Student: The target is the flagellar protein FlgN from Spirochaetales bacterium, possibly one domain of it.
Target sequence: MEDEIRRLNDLKTLMELQVEGLDDFQETQARVRQALTDRSWNDLEKALRALEFKAEGLRCLEERRDAAWNRLCANLSVDPLPVYRVFPHLNSPWRETISVLHRTLKIKALQLKGFTQGLNAYLQTASGMIRAVVDHADPGQKGRLYSKNGSLKTSGVRALVLDRHL
Starting binder, an 83-residue minibinder: MTREEAIRRLEEYLRRAFELAGEPNDEAINARIRSNADRALGYFVFLRRNGWLSEEEAGEYAVALVLLGVASSERANARLEDG

In silico complex, binder last:
Amino acid sequence: MEDEIRRLNDLKTLMELQVEGLDDFQETQARVRQALTDRSWNDLEKALRALEFKAEGLRCLEERRDAAWNRLCANLSVDPLPVYRVFPHLNSPWRETISVLHRTLKIKALQLKGFTQGLNAYLQTASGMIRAVVDHADPGQKGRLYSKNGSLKTSGVRALVLDRHL
Amino acid sequence: MTREEAIRRLEEYLRRAFELAGEPNDEAINARIRSNADRALGYFVFLRRNGWLSEEEAGEYAVALVLLGVASSERANARLEDG
Repeated sequence: MEDEIRRLNDLKTLMELQVEGLDDFQETQARVRQALTDRSWNDLEKALRALEFKAEGLRCLEERRDAAWNRLCANLSVDPLPVYRVFPHLNSPWRETISVLHRTLKIKALQLKGFTQGLNAYLQTASGMIRAVVDHADPGQKGRLYSKNGSLKTSGVRALVLDRHL
Repeated sequence: MTREEAIRRLEEYLRRAFELAGEPNDEAINARIRSNADRALGYFVFLRRNGWLSEEEAGEYAVALVLLGVASSERANARLEDG
């Protein structure tokens, strides 16, 4: 009775934290893009470290939210999946509260995906520019010999980026 | 630590992270990508603070580091869509 209300409040709180965390993560990605564009390496380091920390936080929140969801469904004696089938077992105002938060999380995940895809497109343009400059300076790339020095460090980074090109 | 040693370690961690990014989307793998990327970032910062990277080298390593961040974001976002 009070236990069910406590479980619903815990779930609501975790979902609200996830919404905030997704917004914060997207803002951090924007800082990464800006720092790279400005070649502000100190800002880039800070933004990349923040991104890693926040990614781990989102992972932990997801695990906690899944656990809270499963505990709620067990208490209701309802299969936790598919999610839309659980909502009718909740009373007002909890049905509306939880379903709105679920829809909000889906929208935020899609927004993050779009921003991430935009950042990836920018990086591929920047990577292409770097490759174009290298190809212009060394048009005989297929005849490139194994070198221990000279441009070894530059070649190593290019190889890593080019291998990722897929 | 010498410049050459730091470069070798930076590139080793980058290579490991990019190889892992080609693996299936699994949280254990994702954690290893992040760990290797964080270590690579550490060597990038060390090299920068010692003045051991040219502007061109810094730009190329920075793009690689950000690409790893994008890969981590895409993998995390794909898992959220599946849930």

Tutor: Every structure and every effect we discuss is computed, not measured: the effects rest on how a structure prediction model scores the interface.

Student: The first candidate is G59F. G59 sits on the binder's helix 3 and only grazes the target's R39 and W41. After this edit, does the binder attach to the target better than before?

Tutor: Yes, it is predicted to attach better, so G59F joins the baseline. F59 now packs against L36, R39 and W41 of the target. The likely reason is that glycine has no side chain to offer, while phenylalanine gives this greasy, aromatic patch something to pack against. The pose shifts too, and L14 and R15 on the binder lose their contact with L160.

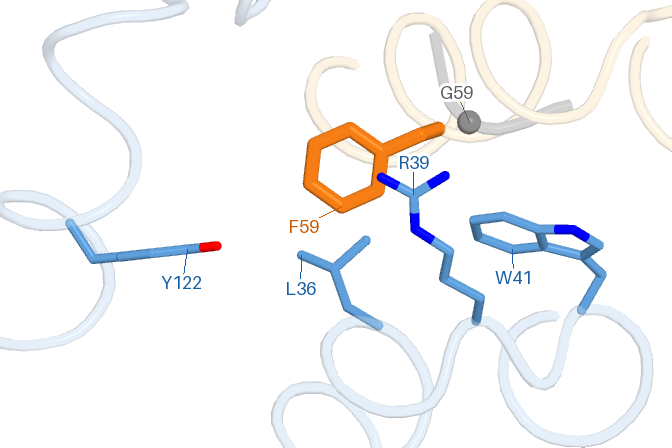
G59F, with the old side chain in gray, the new one in orange and the target's L36, R39, W41 and Y122 in blue. In every panel, a dashed line is a polar contact in that particular model; the discussion ignores those that don't recur across predictions.

Student: Next is A76S, also on helix 3, where A76 makes slight contact with the target's E62. Is binding impaired by this edit?

Tutor: No, it is predicted to be preserved, about level with the baseline, which stays as it was. S76 has no steady contact with the target. The edit is small and adds only a little polarity at the margin, which probably explains why so little changes.

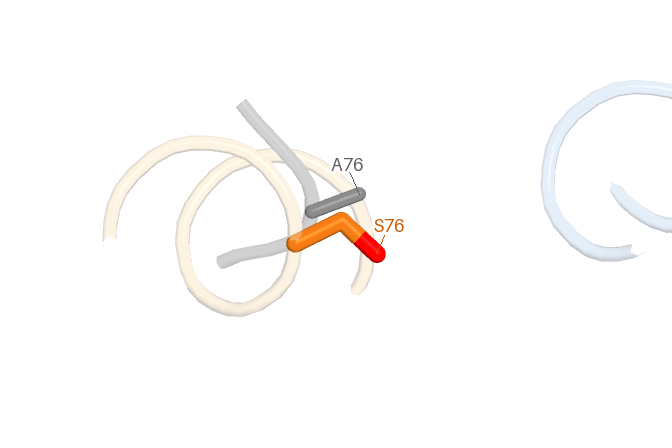
A76S on the binder, with no target residue close enough to be drawn.

Student: Now a double candidate, R8I/L41K. R8, on helix 1, has no steady target contact; L41, on helix 2, packs against the target's E45, L48 and R49. Does binding survive the pair intact?

Tutor: No, it is predicted to weaken greatly, and the baseline stands. I8 still touches nothing steadily. K41 keeps L48 and forms a salt bridge with the target's E52, but loses E45 and R49. Perhaps the new charge doesn't repay the lost greasy packing, though the two edits came together and neither can be blamed alone.

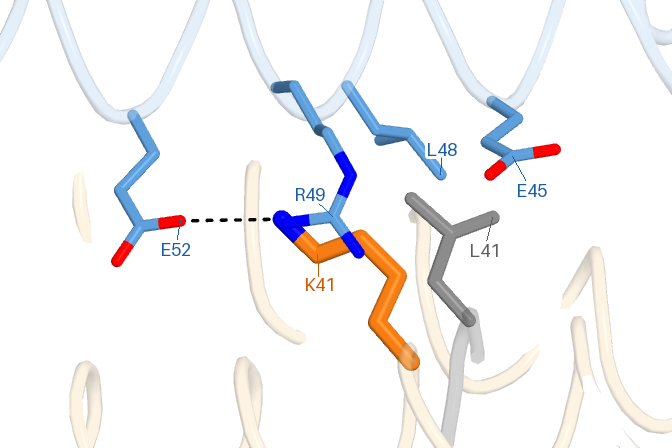
L41K, shown with the target's E45, L48, R49 and E52.

Student: Suppose V45E were present. V45 is one helical turn on from L41 and packs against the target's E45. Would this binder become a poorer binder of the target?

Tutor: Yes, a much poorer one by prediction, so the edit is dropped. The binder's E45 does gain a salt bridge with the target's R49. But it also places a negative charge in a spot where valine had been packing against the target's own glutamate, and repulsion there may outweigh the gain.

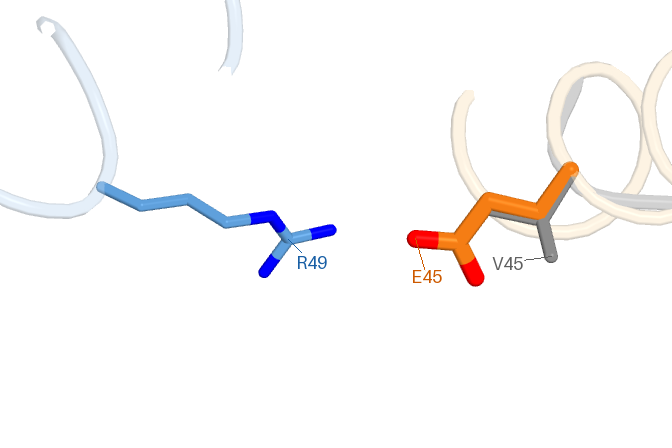
V45E, with the old binder laid onto the new pose and the target's R49 drawn.

Student: Then A58K. A58 neighbours F59 on helix 3 and packs against the target's W41. With this edit, does the binder attach better than before?

Tutor: No, about as before, according to the prediction, and the baseline is unchanged. K58 still packs against W41, which may be why little is lost. Elsewhere the binder's R49 and E81 gain salt bridges with the target's E45 and K113, while V63 loses L36.

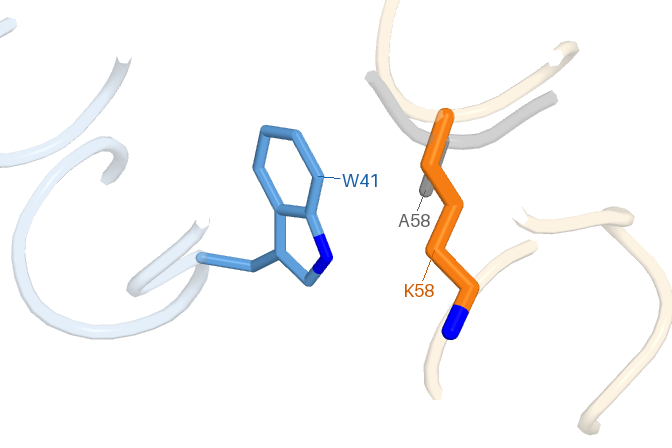
A58K beside the target's W41.

Student: What about E57Q? E57, on helix 3, has no steady contact with the target. Is binding impaired?

Tutor: Not noticeably: the prediction is about level, and the baseline stays. Q57 has no steady contact either, so removing this charge probably matters little to the target.

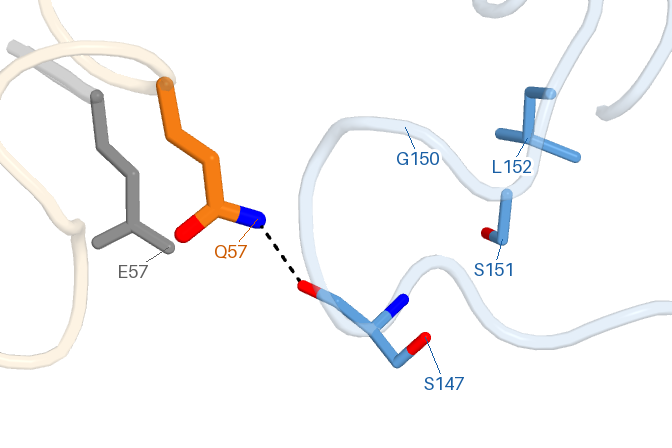
E57Q, shown with the target's S147, G150, S151 and L152.

Student: Back to helix 2 with L41F. L41 still packs against the target's E45, L48 and R49. Does binding survive this edit intact?

Tutor: No, it is predicted to weaken, and L41 is kept. F41 packs against the same three residues, and the binder's R49 even gains a salt bridge with the target's E45. The contacts don't explain the loss.

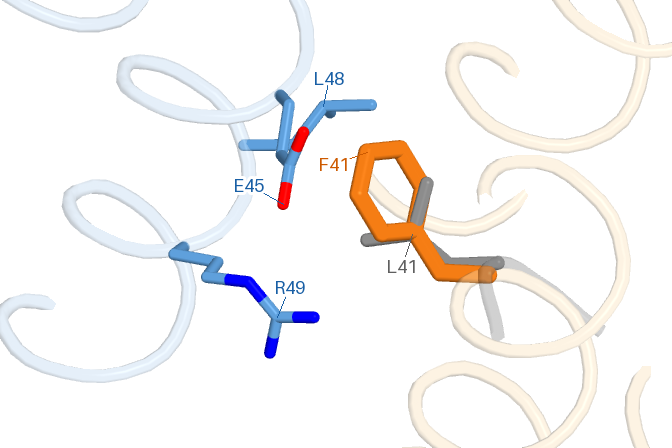
L41F against the target's E45, L48 and R49.

Student: Suppose A58K/L67R were present together. A58 packs against the target's W41, and L67, further along helix 3, against L123. Would this become a poorer binder?

Tutor: No, a better one by prediction, and both edits join the baseline. K58 keeps W41. R67 packs against L123 and L152 and hydrogen-bonds to the target's S127. Since A58K alone came out about level, the gain seems to depend on L67R, perhaps because arginine can pack along its length and still offer polar groups at its end.

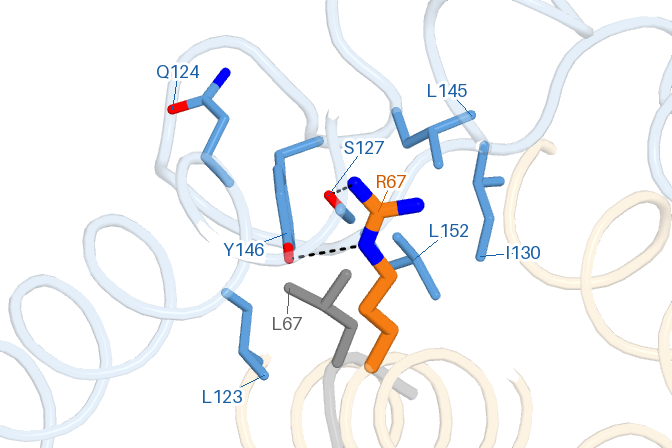
L67R, shown with the target's L123, Q124, S127, I130, L145, Y146 and L152.

Student: From that baseline, R34K. R34, on helix 2, packs against the target's E52 and forms a salt bridge with E56, but also lies near the positive R59. Does the binder attach better after the edit?

Tutor: Yes, it is predicted to attach better, and K34 is carried forward. Oddly, K34 only brushes E52 in this model, and the E56 salt bridge is gone. Moving away from R59's like charge may help, but the contacts alone don't make a clear case.

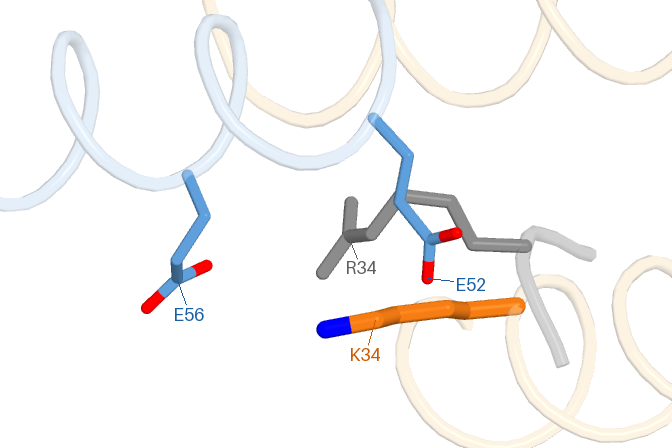
R34K near the target's E52 and E56.

Student: Next, E60I. E60 is on helix 3, lightly touching the target's S127 and V161. Is binding impaired?

Tutor: No, it is predicted to hold at about the same level, so the baseline stays. I60 packs against I130 and R158, and the binder's V63 picks up V161. Extra greasy contact here evidently isn't enough to register.

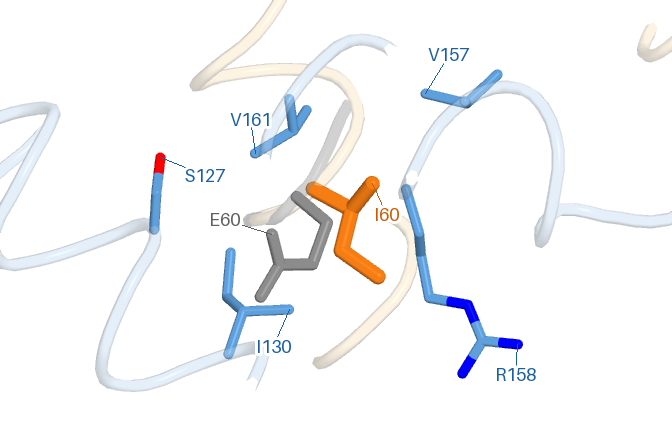
E60I, shown with the target's S127, I130, V157, R158 and V161.

Student: Now L41E/V45Y, both on helix 2. L41 packs against the target's E45 and R49, and V45 against E45. Does binding survive the pair intact?

Tutor: No, it is predicted to weaken drastically, and neither edit is kept. The model finds no trustworthy placement for the binder, so there are no new contacts to interpret. A negative charge at 41, facing the target's E45, is a plausible culprit, but the pair can't be separated.

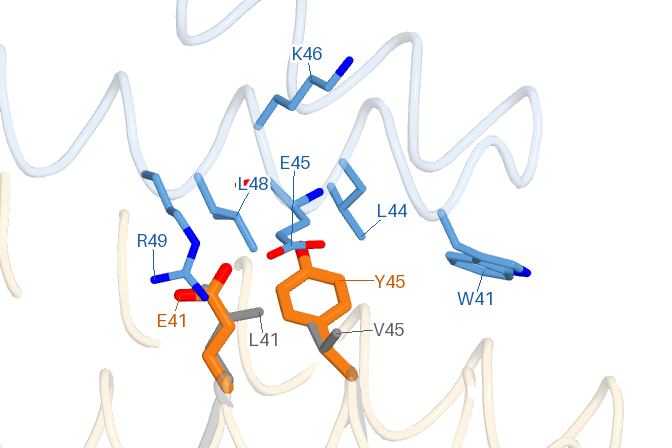
L41E/V45Y laid onto the earlier design's pose, with the target's W41, L44, E45, K46, L48 and R49.

Student: Suppose E19Q were present, on helix 1, where E19 makes no steady target contact. Would the binder be a poorer one?

Tutor: No, about as good as before by prediction; the baseline doesn't move. Q19 makes no steady contact either, which fits the flat result. The binder's E60 gains a hydrogen bond to S127, with no visible benefit.

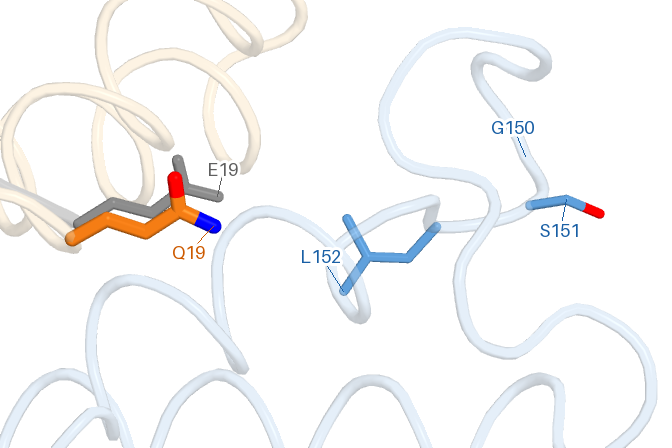
E19Q, shown with the target's G150, S151 and L152.

Student: Then L65F. L65, on helix 3, has only a light contact with the target's L48. Does the binder now attach better?

Tutor: No, it is predicted to attach less well, so L65 remains. F65 does pack against L48, but the pose shifts: the binder's V63 loses L36, V66 loses L44, and R49 loses its salt bridge with E45. The larger ring may be forcing that rearrangement.

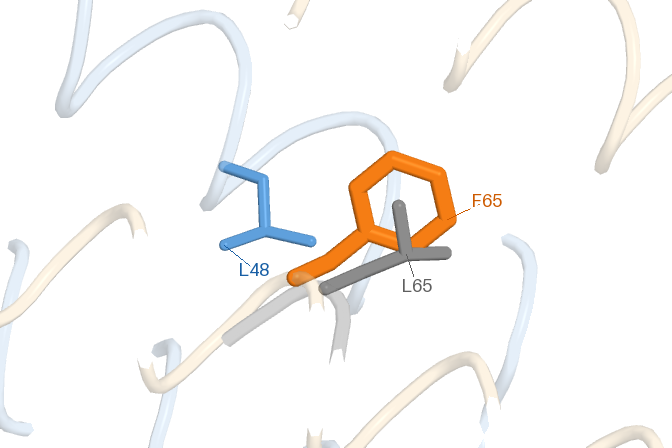
L65F beside the target's L48.

Student: Position 34 again, now K34M. K34 lightly touches the target's E52. Is binding impaired by this edit?

Tutor: Yes, severely, by prediction, and K34 stays. M34 has no steady contact with the target. Methionine is similar in length but uncharged, so the likely loss is a positive charge near the target's acidic E52 and E56.

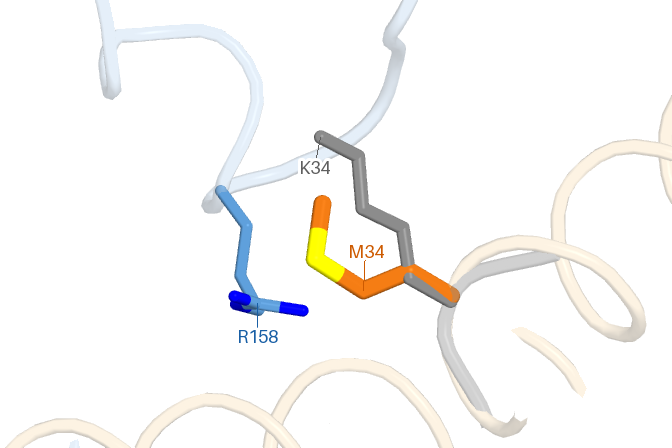
K34M, with the old binder laid onto the new pose and the target's R158 drawn.

Student: Next, S73L. S73, on helix 3, packs against the target's F25. Does binding survive intact?

Tutor: No, it is predicted to weaken greatly, and S73 is kept. L73 packs against both F25 and Q29, yet V66 loses L44 and L48 as the pose shifts. Leucine is bulkier than serine, and may be too large for this spot.

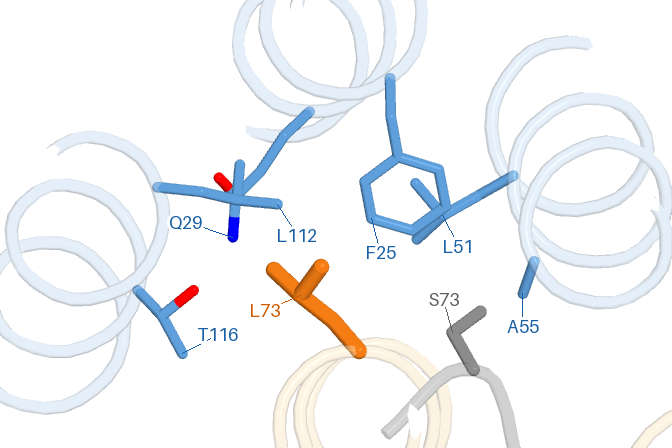
S73L, shown with the target's F25, Q29, L51, A55, L112 and T116.

Student: Suppose E81Y were present. E81 is near the end of helix 3, in slight contact with the target's K106 and K113. Would this become a poorer binder?

Tutor: No, a better one by prediction, and Y81 enters the baseline. It packs against L112, K113 and T116 and hydrogen-bonds to T116. An aromatic ring with a hydroxyl probably suits this mix of greasy and polar neighbours better than glutamate's glancing contact.

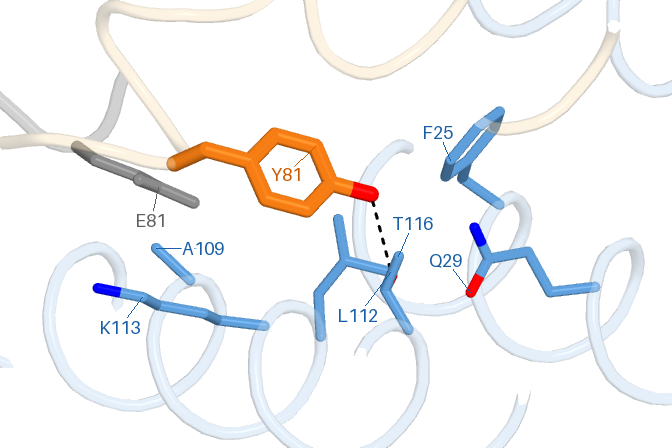
E81Y, shown with the target's F25, Q29, A109, L112, K113 and T116.

Student: And R48S? R48, on helix 2, packs against the target's W41 and hydrogen-bonds to N42. With serine there, does the binder attach better?

Tutor: No, about as before, by prediction, and the baseline keeps R48. S48 has no steady contact. The binder's L41 gains L48 and E55 gains a hydrogen bond to W41, which may offset what arginine gave.

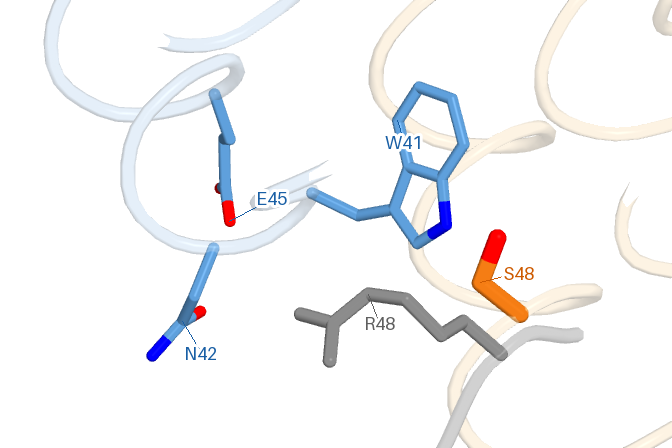
R48S, shown with the target's W41, N42 and E45.

Student: So which design ends up best?

Tutor: The one carrying R34K, A58K, G59F, L67R and E81Y, predicted to be far better than the start.
Final binder: MTREEAIRRLEEYLRRAFELAGEPNDEAINARIKSNADRALGYFVFLRRNGWLSEEEKFEYAVALVRLGVASSERANARLYDG

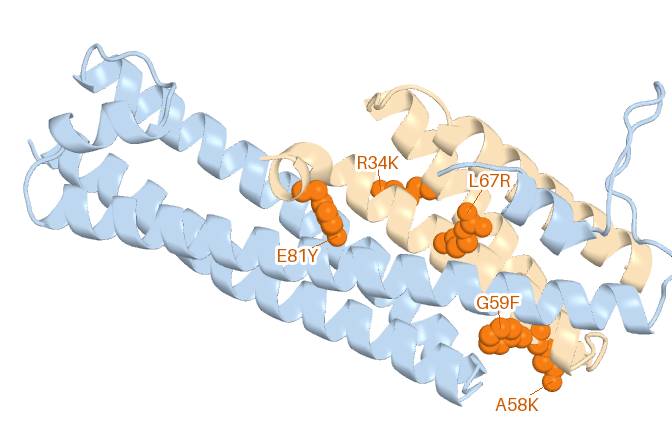
The whole final complex, with the target in pale blue, the binder in pale orange and the side chains that differ from the start as orange spheres.

Student: What does this target want from a binder, then?

Tutor: The predictions favor a helix 3 that carries most of the interface. At 59 they favor an aromatic ring against L36, R39 and W41, and at 81 a tyrosine by L112, K113 and T116. At 67 they favor an arginine, though it was only tried together with A58K. Position 73 should stay small, since leucine costs a lot, and 65 is better as leucine than phenylalanine.

On helix 2, keep a positive charge at 34, near E52 and E56: lysine is favored over arginine, and methionine fares badly. Keep leucine at 41, where phenylalanine alone does worse, and lysine and glutamate fail in pairs. Keep valine at 45: glutamate alone fails there, while tyrosine was tried only alongside L41E. Avoid adding negative charge near the target's E45. Positions 19, 48, 57, 58, 60 and 76 tolerated the single edits tried, so they look like poor places to seek large gains.